# A minibinder against Lipoprotein

Target sequence: MKKLLVIAALLSLTACSKVSIENYEKISVGMEKAELEKVLGSADSCEEKTLHTNCVWGNESKNITVTLVSDRVTLFSKKGL

Starting binder: NKEEKKRKKKEELKRLIVAFIKLFQAKILKKIEDGDDGDDRDEAAQKIKEQMKEIMEKLAEKIEEADEDDLEDFLDFLKKAMKNI

Co-folded model of the target and the binder:
Amino acid sequence: MKKLLVIAALLSLTACSKVSIENYEKISVGMEKAELEKVLGSADSCEEKTLHTNCVWGNESKNITVTLVSDRVTLFSKKGL
Amino acid sequence: NKEEKKRKKKEELKRLIVAFIKLFQAKILKKIEDGDDGDDRDEAAQKIKEQMKEIMEKLAEKIEEADEDDLEDFLDFLKKAMKNI
């Protein structure tokens, strides 16, 4: 009961605190994935495609999405921030 | 003929993908111009332009090797991403 609730709360808080307009503004074109993850933490999901990789931080209503080409940030967008 | 139509569609997809990425890059450069600092602004803009050039060159290689389905998937994603910029 109590331990599971505490763990879920910590995970939720950590995800919300890194998905922010302040951190979004630190993203730039050419940034490597490792550097990007120092800013945003580990991506919640990444989908590797033939031409690019799409990584998402956050949830459907509040997120940051980054497109990587050759492991470098090429395009990025925000929602709900 | 049908093979020519397929080839023309693939070329159109390639042009659209490049155009969308260039529009995003122009938006990023505009943010830098609005940012501030004269000399530092010019250095940051130049570095980003060089990174964009390298990314576009690598992307062009991947685009030439990609099939139509891969190009359509990427274009669909770019259209969605542009709505959220």

Every structure here, like every gain, loss or tie, is a computational estimate and not a measurement.

## Helix 2 and the loop that follows it

The first candidate mutates the binder's isoleucine 48 to alanine, which is predicted to be harmless. Ile48, in helix 2, only grazes the target's Val29, and alanine makes no lasting contact. The binder's Phe24 and Ile28 also slip off target Phe76, at no evident cost. The starting design remains the reference, the best so far.

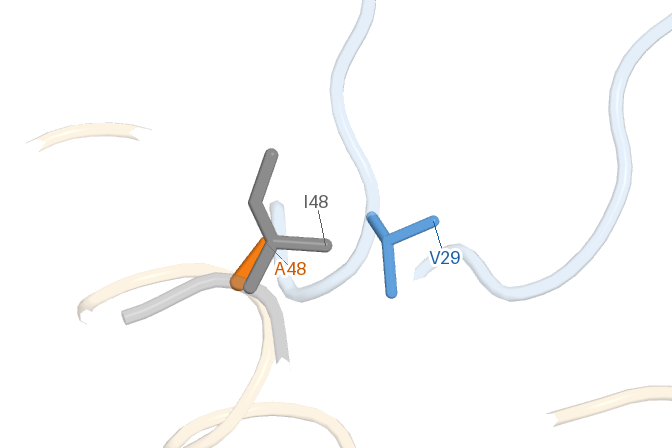
Isoleucine 48 to alanine near Val29, with the old side chain gray, the new one orange and target residues blue. The close-ups each come from a single predicted structure, whose polar contacts are dashed; a bond that most other predictions lack is treated as absent in the text.

Leucine 59 to tyrosine, further along helix 2, is disfavored by the calculation. Leucine just reaches the target's Leu51, and with tyrosine the complex cannot be modelled reliably. The larger ring may not fit.

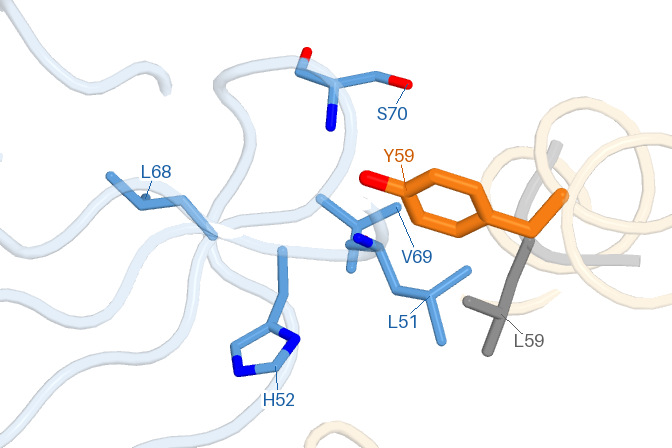
Leucine 59 to tyrosine, laid onto the reference pose, near target Leu51, His52 and Val69.

Alanine 66 to leucine also scores below the reference. This loop alanine rests against the target's Leu51, and the mutant has no dependable placement, perhaps because the loop lacks room for a bigger group.

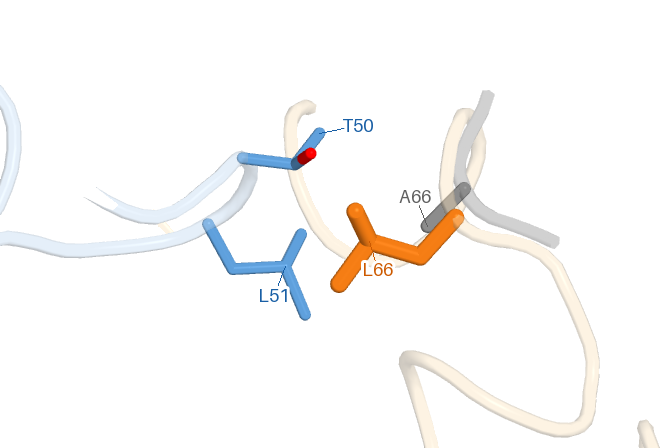
Alanine 66 to leucine, laid onto the reference pose, beside target Thr50 and Leu51.

## Helix 3 across the target's sheet

Leucine 78 to valine is expected to give a stronger binder and becomes the reference. Leucine only brushes the target's Leu75, whereas the shorter valine sits against it. Elsewhere, binder Asp73 gains a salt bridge to target Lys49 and binder Lys62 reaches Val69, while Ile55 and Phe77 lose some packing. The smaller side chain may let helix 3 settle differently.

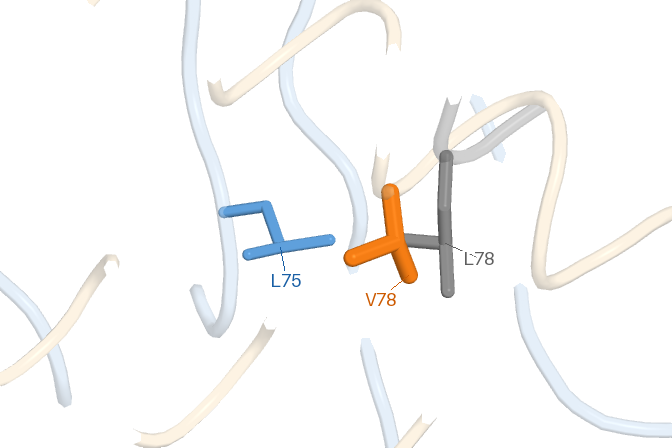
Leucine 78 to valine beside target Leu75.

Phenylalanine 77 to histidine is superior by the score, by a wide margin, and is carried forward. Phenylalanine lies against the target's His52 and Asn54. Histidine keeps those contacts, extends to Thr67 and hydrogen bonds to Asn54 and Thr67. This patch is polar, so a ring that can donate and accept hydrogen bonds probably suits it better than a purely hydrophobic one.

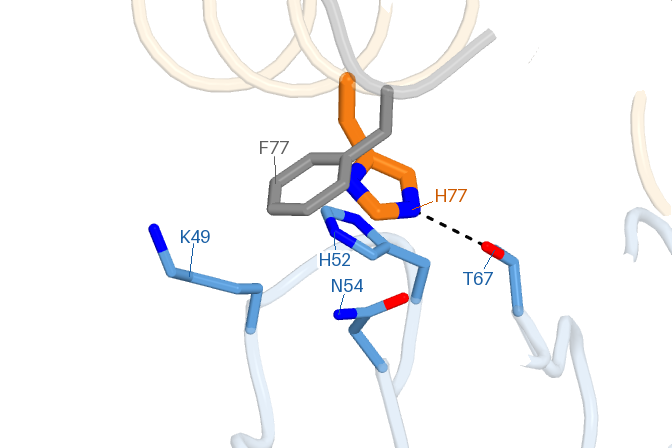
Phenylalanine 77 to histidine among target His52, Asn54 and Thr67.

Phenylalanine 74 to threonine is predicted to be very harmful, so phenylalanine stays. Its ring covers the target's Leu51, His52 and Val69, and without it no reliable binding mode emerges. Threonine presumably buries too little of that surface.

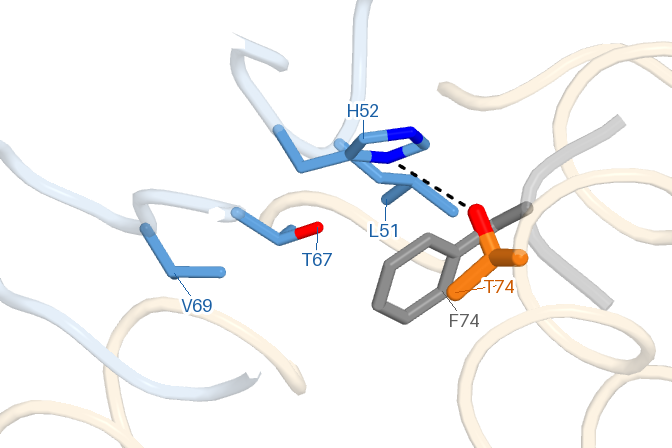
Phenylalanine 74 to threonine near target Leu51, His52 and Val69.

## The Leu51 patch and the periphery

The next candidate combines aspartate 42 to glutamate, lysine 62 to methionine and isoleucine 85 to glutamine. It is favored by the calculation, and all three enter the reference. Position 42, in helix 2, stays clear of the target. Met62, in the same helix, keeps lysine's contacts with the target's Leu51 and Val69 but brings no charge to these hydrophobic residues. At the C-terminus, glutamine replaces glancing contacts with a hydrogen bond to the backbone of target Phe76. The gain cannot be assigned to any one mutation.

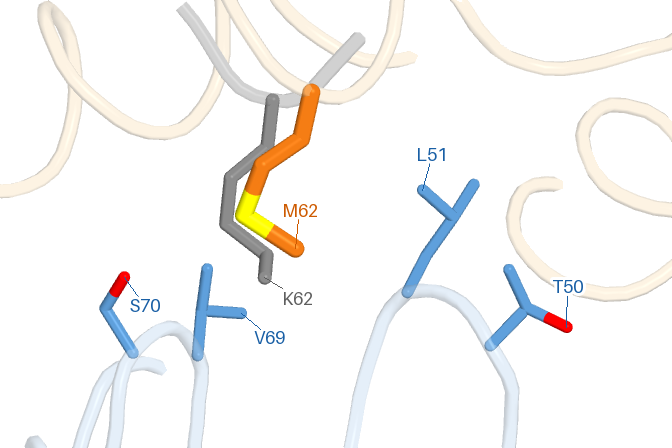
Lysine 62 to methionine near target Leu51 and Val69.

Phenylalanine 74 to serine scores far below the new reference. The ring's contacts with the target's Leu51 and His52 give way to an uncertain placement, as with threonine, again suggesting a need for hydrophobic bulk.

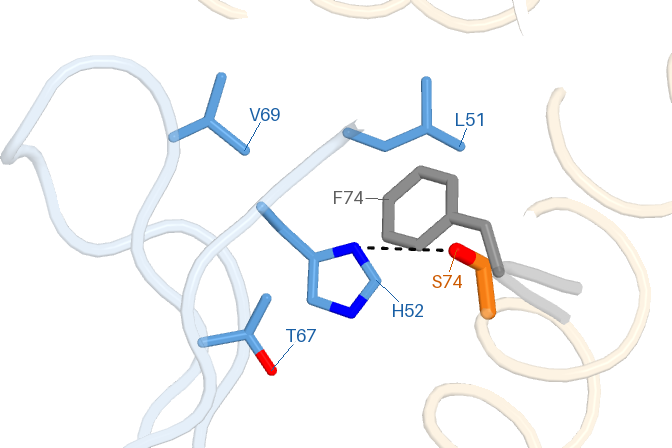
Phenylalanine 74 to serine near target Leu51, His52 and Val69.

Glycine 35 to lysine is predicted to be neutral and is not kept. This loop glycine is away from the target, and lysine only skims its Glu25, apparently too loosely for the opposite charges to matter.

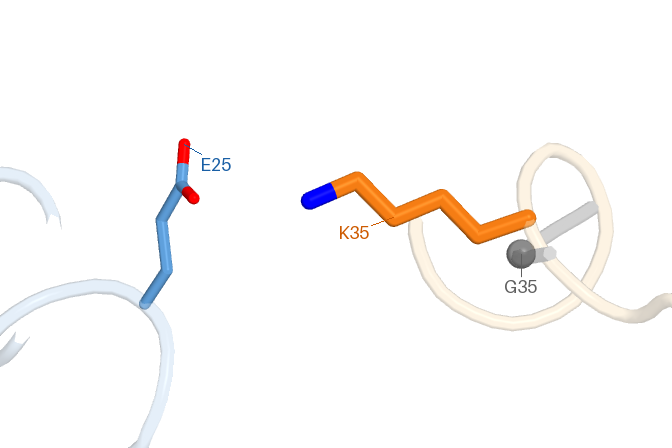
Glycine 35 to lysine near target Glu25.

Isoleucine 48 to valine scores level with the reference, which stands. Isoleucine lightly touches the target's Ser28 and Val29, and valine only Ser28. As with alanine, little seems to depend on this side chain.

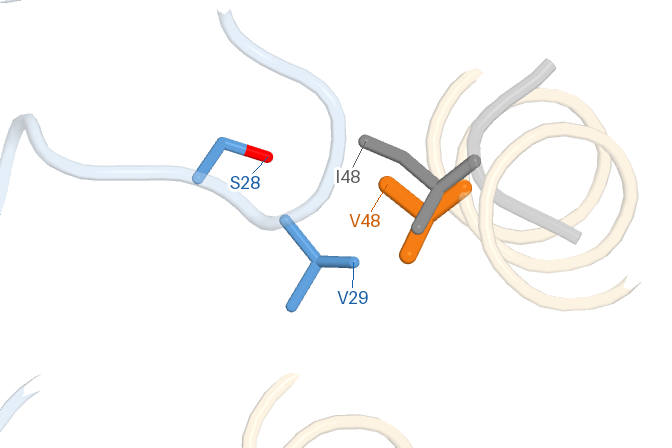
Isoleucine 48 to valine near target Ser28 and Val29.

## The central strands and the binder's loops and tail

Together, glutamine 51 to methionine, valine 78 to tyrosine and alanine 81 to arginine are expected to make a much weaker binder. Met51 keeps glutamine's contact with the target's Gly30. In helix 3, Tyr78 spreads from target Leu75 onto Thr67 and Thr74, hydrogen bonding to the latter, and Arg81 adds Thr65. However, binder Ile28 loses target Phe76, and binder Met62 loses Val69. The bulkier residues may prop the helices away from the sheet, though no single mutation can be blamed.

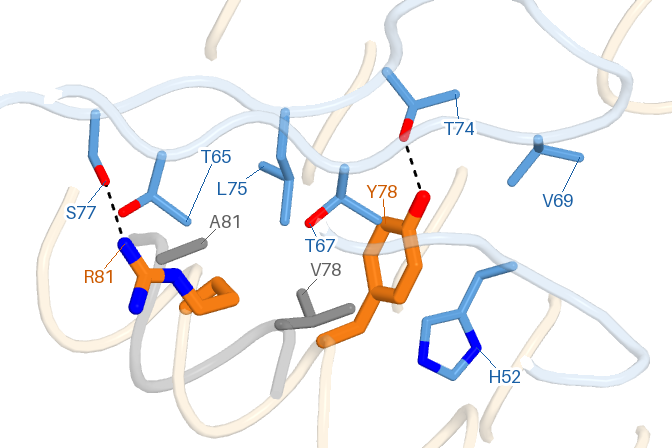
Valine 78 to tyrosine and alanine 81 to arginine over target Thr65, Thr67, Thr74 and Leu75.

Alanine 66 to serine is predicted to be harmless, though not helpful enough to keep. Serine meets the target's Leu51 just as alanine does. Set beside the leucine result, this suggests that small size matters more here than hydrophobicity.

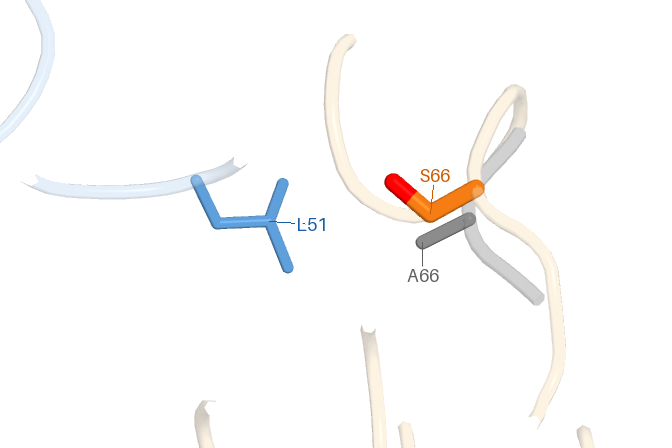
Alanine 66 to serine beside target Leu51.

A candidate with glutamate 54 to tryptophan, alanine 66 to tryptophan and glutamine 85 to tyrosine is inferior by the score. In helix 2, Trp54 trades a salt bridge with the target's Arg72 for simple packing. Trp66 extends from target Leu51 to His52. Tyr85 lies against Phe76 and hydrogen bonds through its backbone to Lys78, replacing glutamine's bond. Binder Asp73 also comes near the like-charged target Glu47. Poorer electrostatics or crowding at 66 could be responsible, but these are not separated.

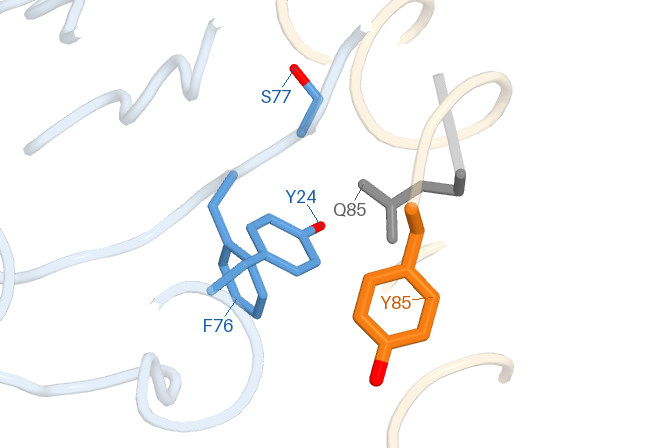
Glutamine 85 to tyrosine near target Tyr24, Phe76 and Ser77.

Glutamine 85 to valine is neither favored nor disfavored, and glutamine stays. Valine gives up the hydrogen bond to the target's Phe76 backbone and only grazes Phe76 and Ser77, so that bond looks dispensable.

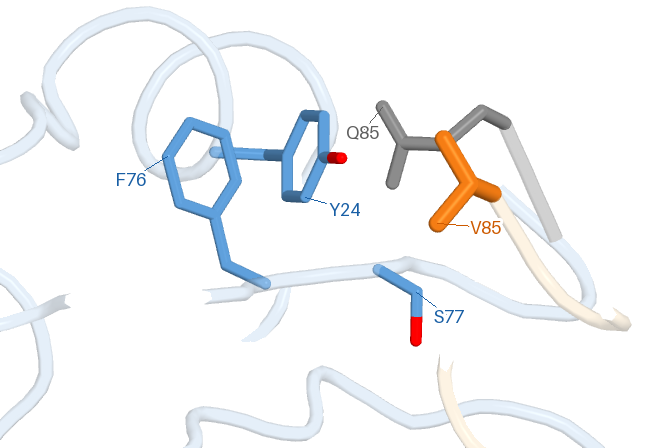
Glutamine 85 to valine near target Tyr24, Phe76 and Ser77.

Alanine 81 to glutamine is predicted to be helpful and joins the reference. Alanine touches only the target's Leu75. Glutamine retains that contact and hydrogen bonds to the Thr65 backbone and to Thr67 and Ser77. Its neutral amide seems to have the reach and chemistry to pair with these polar strand residues.

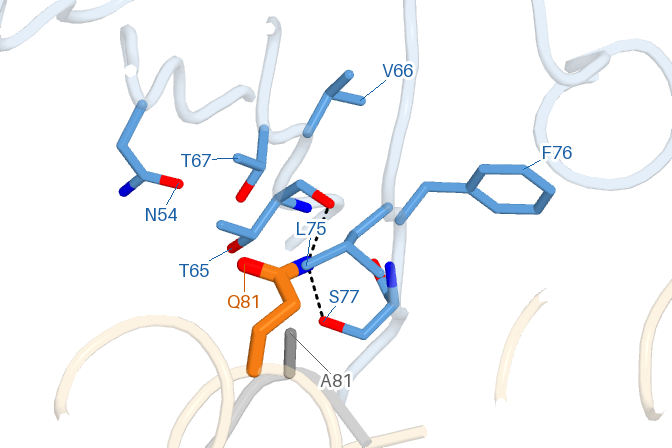
Alanine 81 to glutamine among target Thr65, Thr67, Leu75 and Ser77.

## The aromatic contacts and the outer face of helix 2

Phenylalanine 74 to threonine, now in the Gln81 background, again scores far below the reference. With the ring gone from the target's Leu51 and His52, the complex has no trustworthy model. The added hydrogen bonds evidently do not compensate.

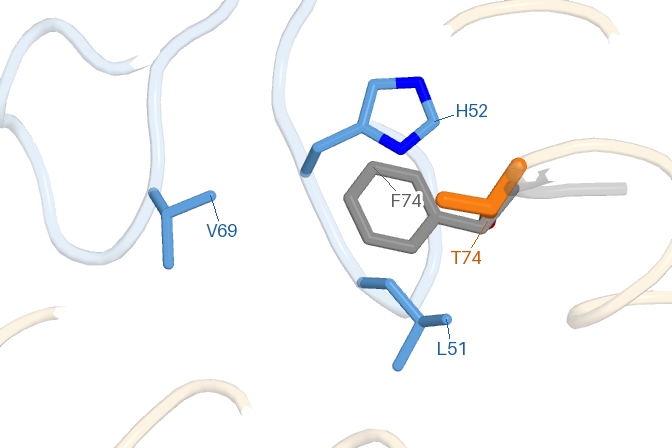
Phenylalanine 74 to threonine near target Leu51, His52 and Val69.

Lysine 53 to glycine makes no clear difference to the score and is not adopted. Neither residue engages the target, and glycine's usual cost to a helix does not show here.

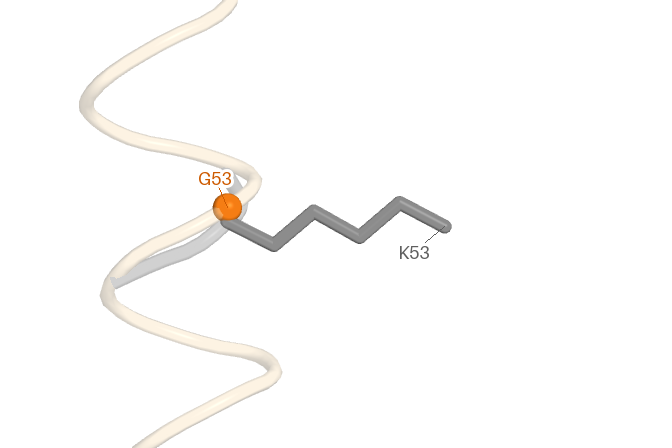
Lysine 53 to glycine, with no target residue close enough to draw.

Phenylalanine 24 to alanine is disfavored by the calculation. From helix 1, the ring lies across the target's Leu75 and Phe76, while alanine scarcely reaches Leu75. Binder Ile21 shifts from target Thr74 to Leu75, but apparently cannot replace the lost hydrophobic cover.

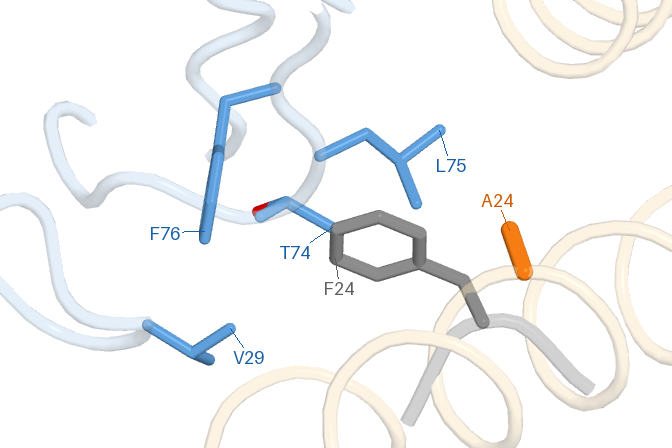
Phenylalanine 24 to alanine near target Val29, Leu75 and Phe76.

Combining phenylalanine 24 to alanine, isoleucine 28 to leucine and phenylalanine 74 to threonine is predicted to be very harmful. Ala24 leaves the target's Leu75 and Phe76, and Leu28 leaves Val29 and Phe76, each retaining only a marginal contact. Binder Phe20 moves onto the vacated strand, suggesting a shifted helix 1. Thr74 of the binder does touch target Leu51 and His52 here, presumably covering less than the ring. Both phenylalanine mutations are disfavored alone, so the effect of Leu28 is unknown.

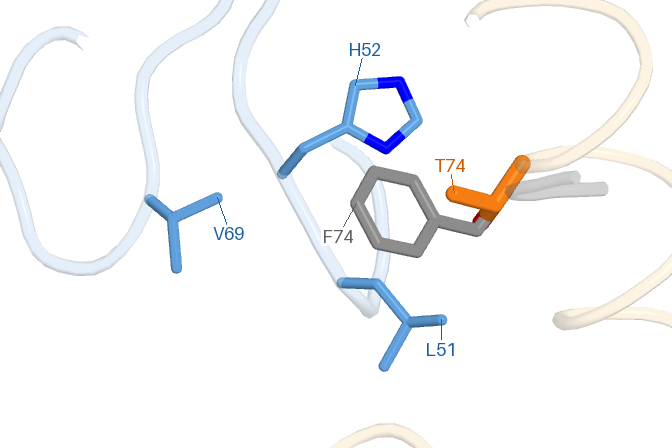
Phenylalanine 74 to threonine in the combined candidate, near target Leu51, His52 and Val69.

## What the target asks of a binder

The best design is the reference that gained Gln81, and it also carries Glu42, Met62, His77, Val78 and Gln85. It scores far above the start, with a confidently modelled interface.

Final binder: NKEEKKRKKKEELKRLIVAFIKLFQAKILKKIEDGDDGDDREEAAQKIKEQMKEIMEKLAEMIEEADEDDLEDFLDHVKKQMKNQ

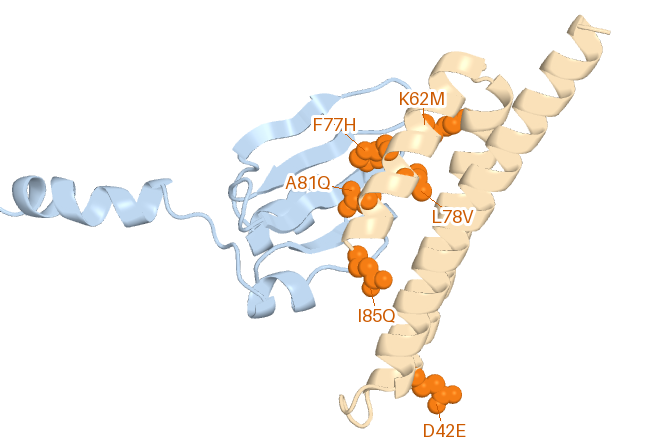
The final complex, with the target pale blue, the binder pale orange and side chains that differ from the start as orange spheres.

The predictions favor hydrophobic cover on both sides of a polar patch. Binder Phe74 over the target's Leu51 and His52 is the most sensitive position tested, and Phe24 over Leu75 and Phe76 also matters. Between them, the target's polar strand residues, notably Thr67, favor hydrogen-bonding partners: histidine at binder position 77 and glutamine at 81. A compact valine at 78 suits target Leu75, and position 66 does best with a small residue.

Binder Met62 near target Leu51 and Val69, and Asp73 paired with target Lys49, belong to the favored design, though neither is tested alone. Positions 35, 48, 53 and 85 tolerate the single mutations tried. The calculations argue against shrinking either phenylalanine, adding bulk at 59 or 66, or introducing several large side chains at once, even when they make new contacts.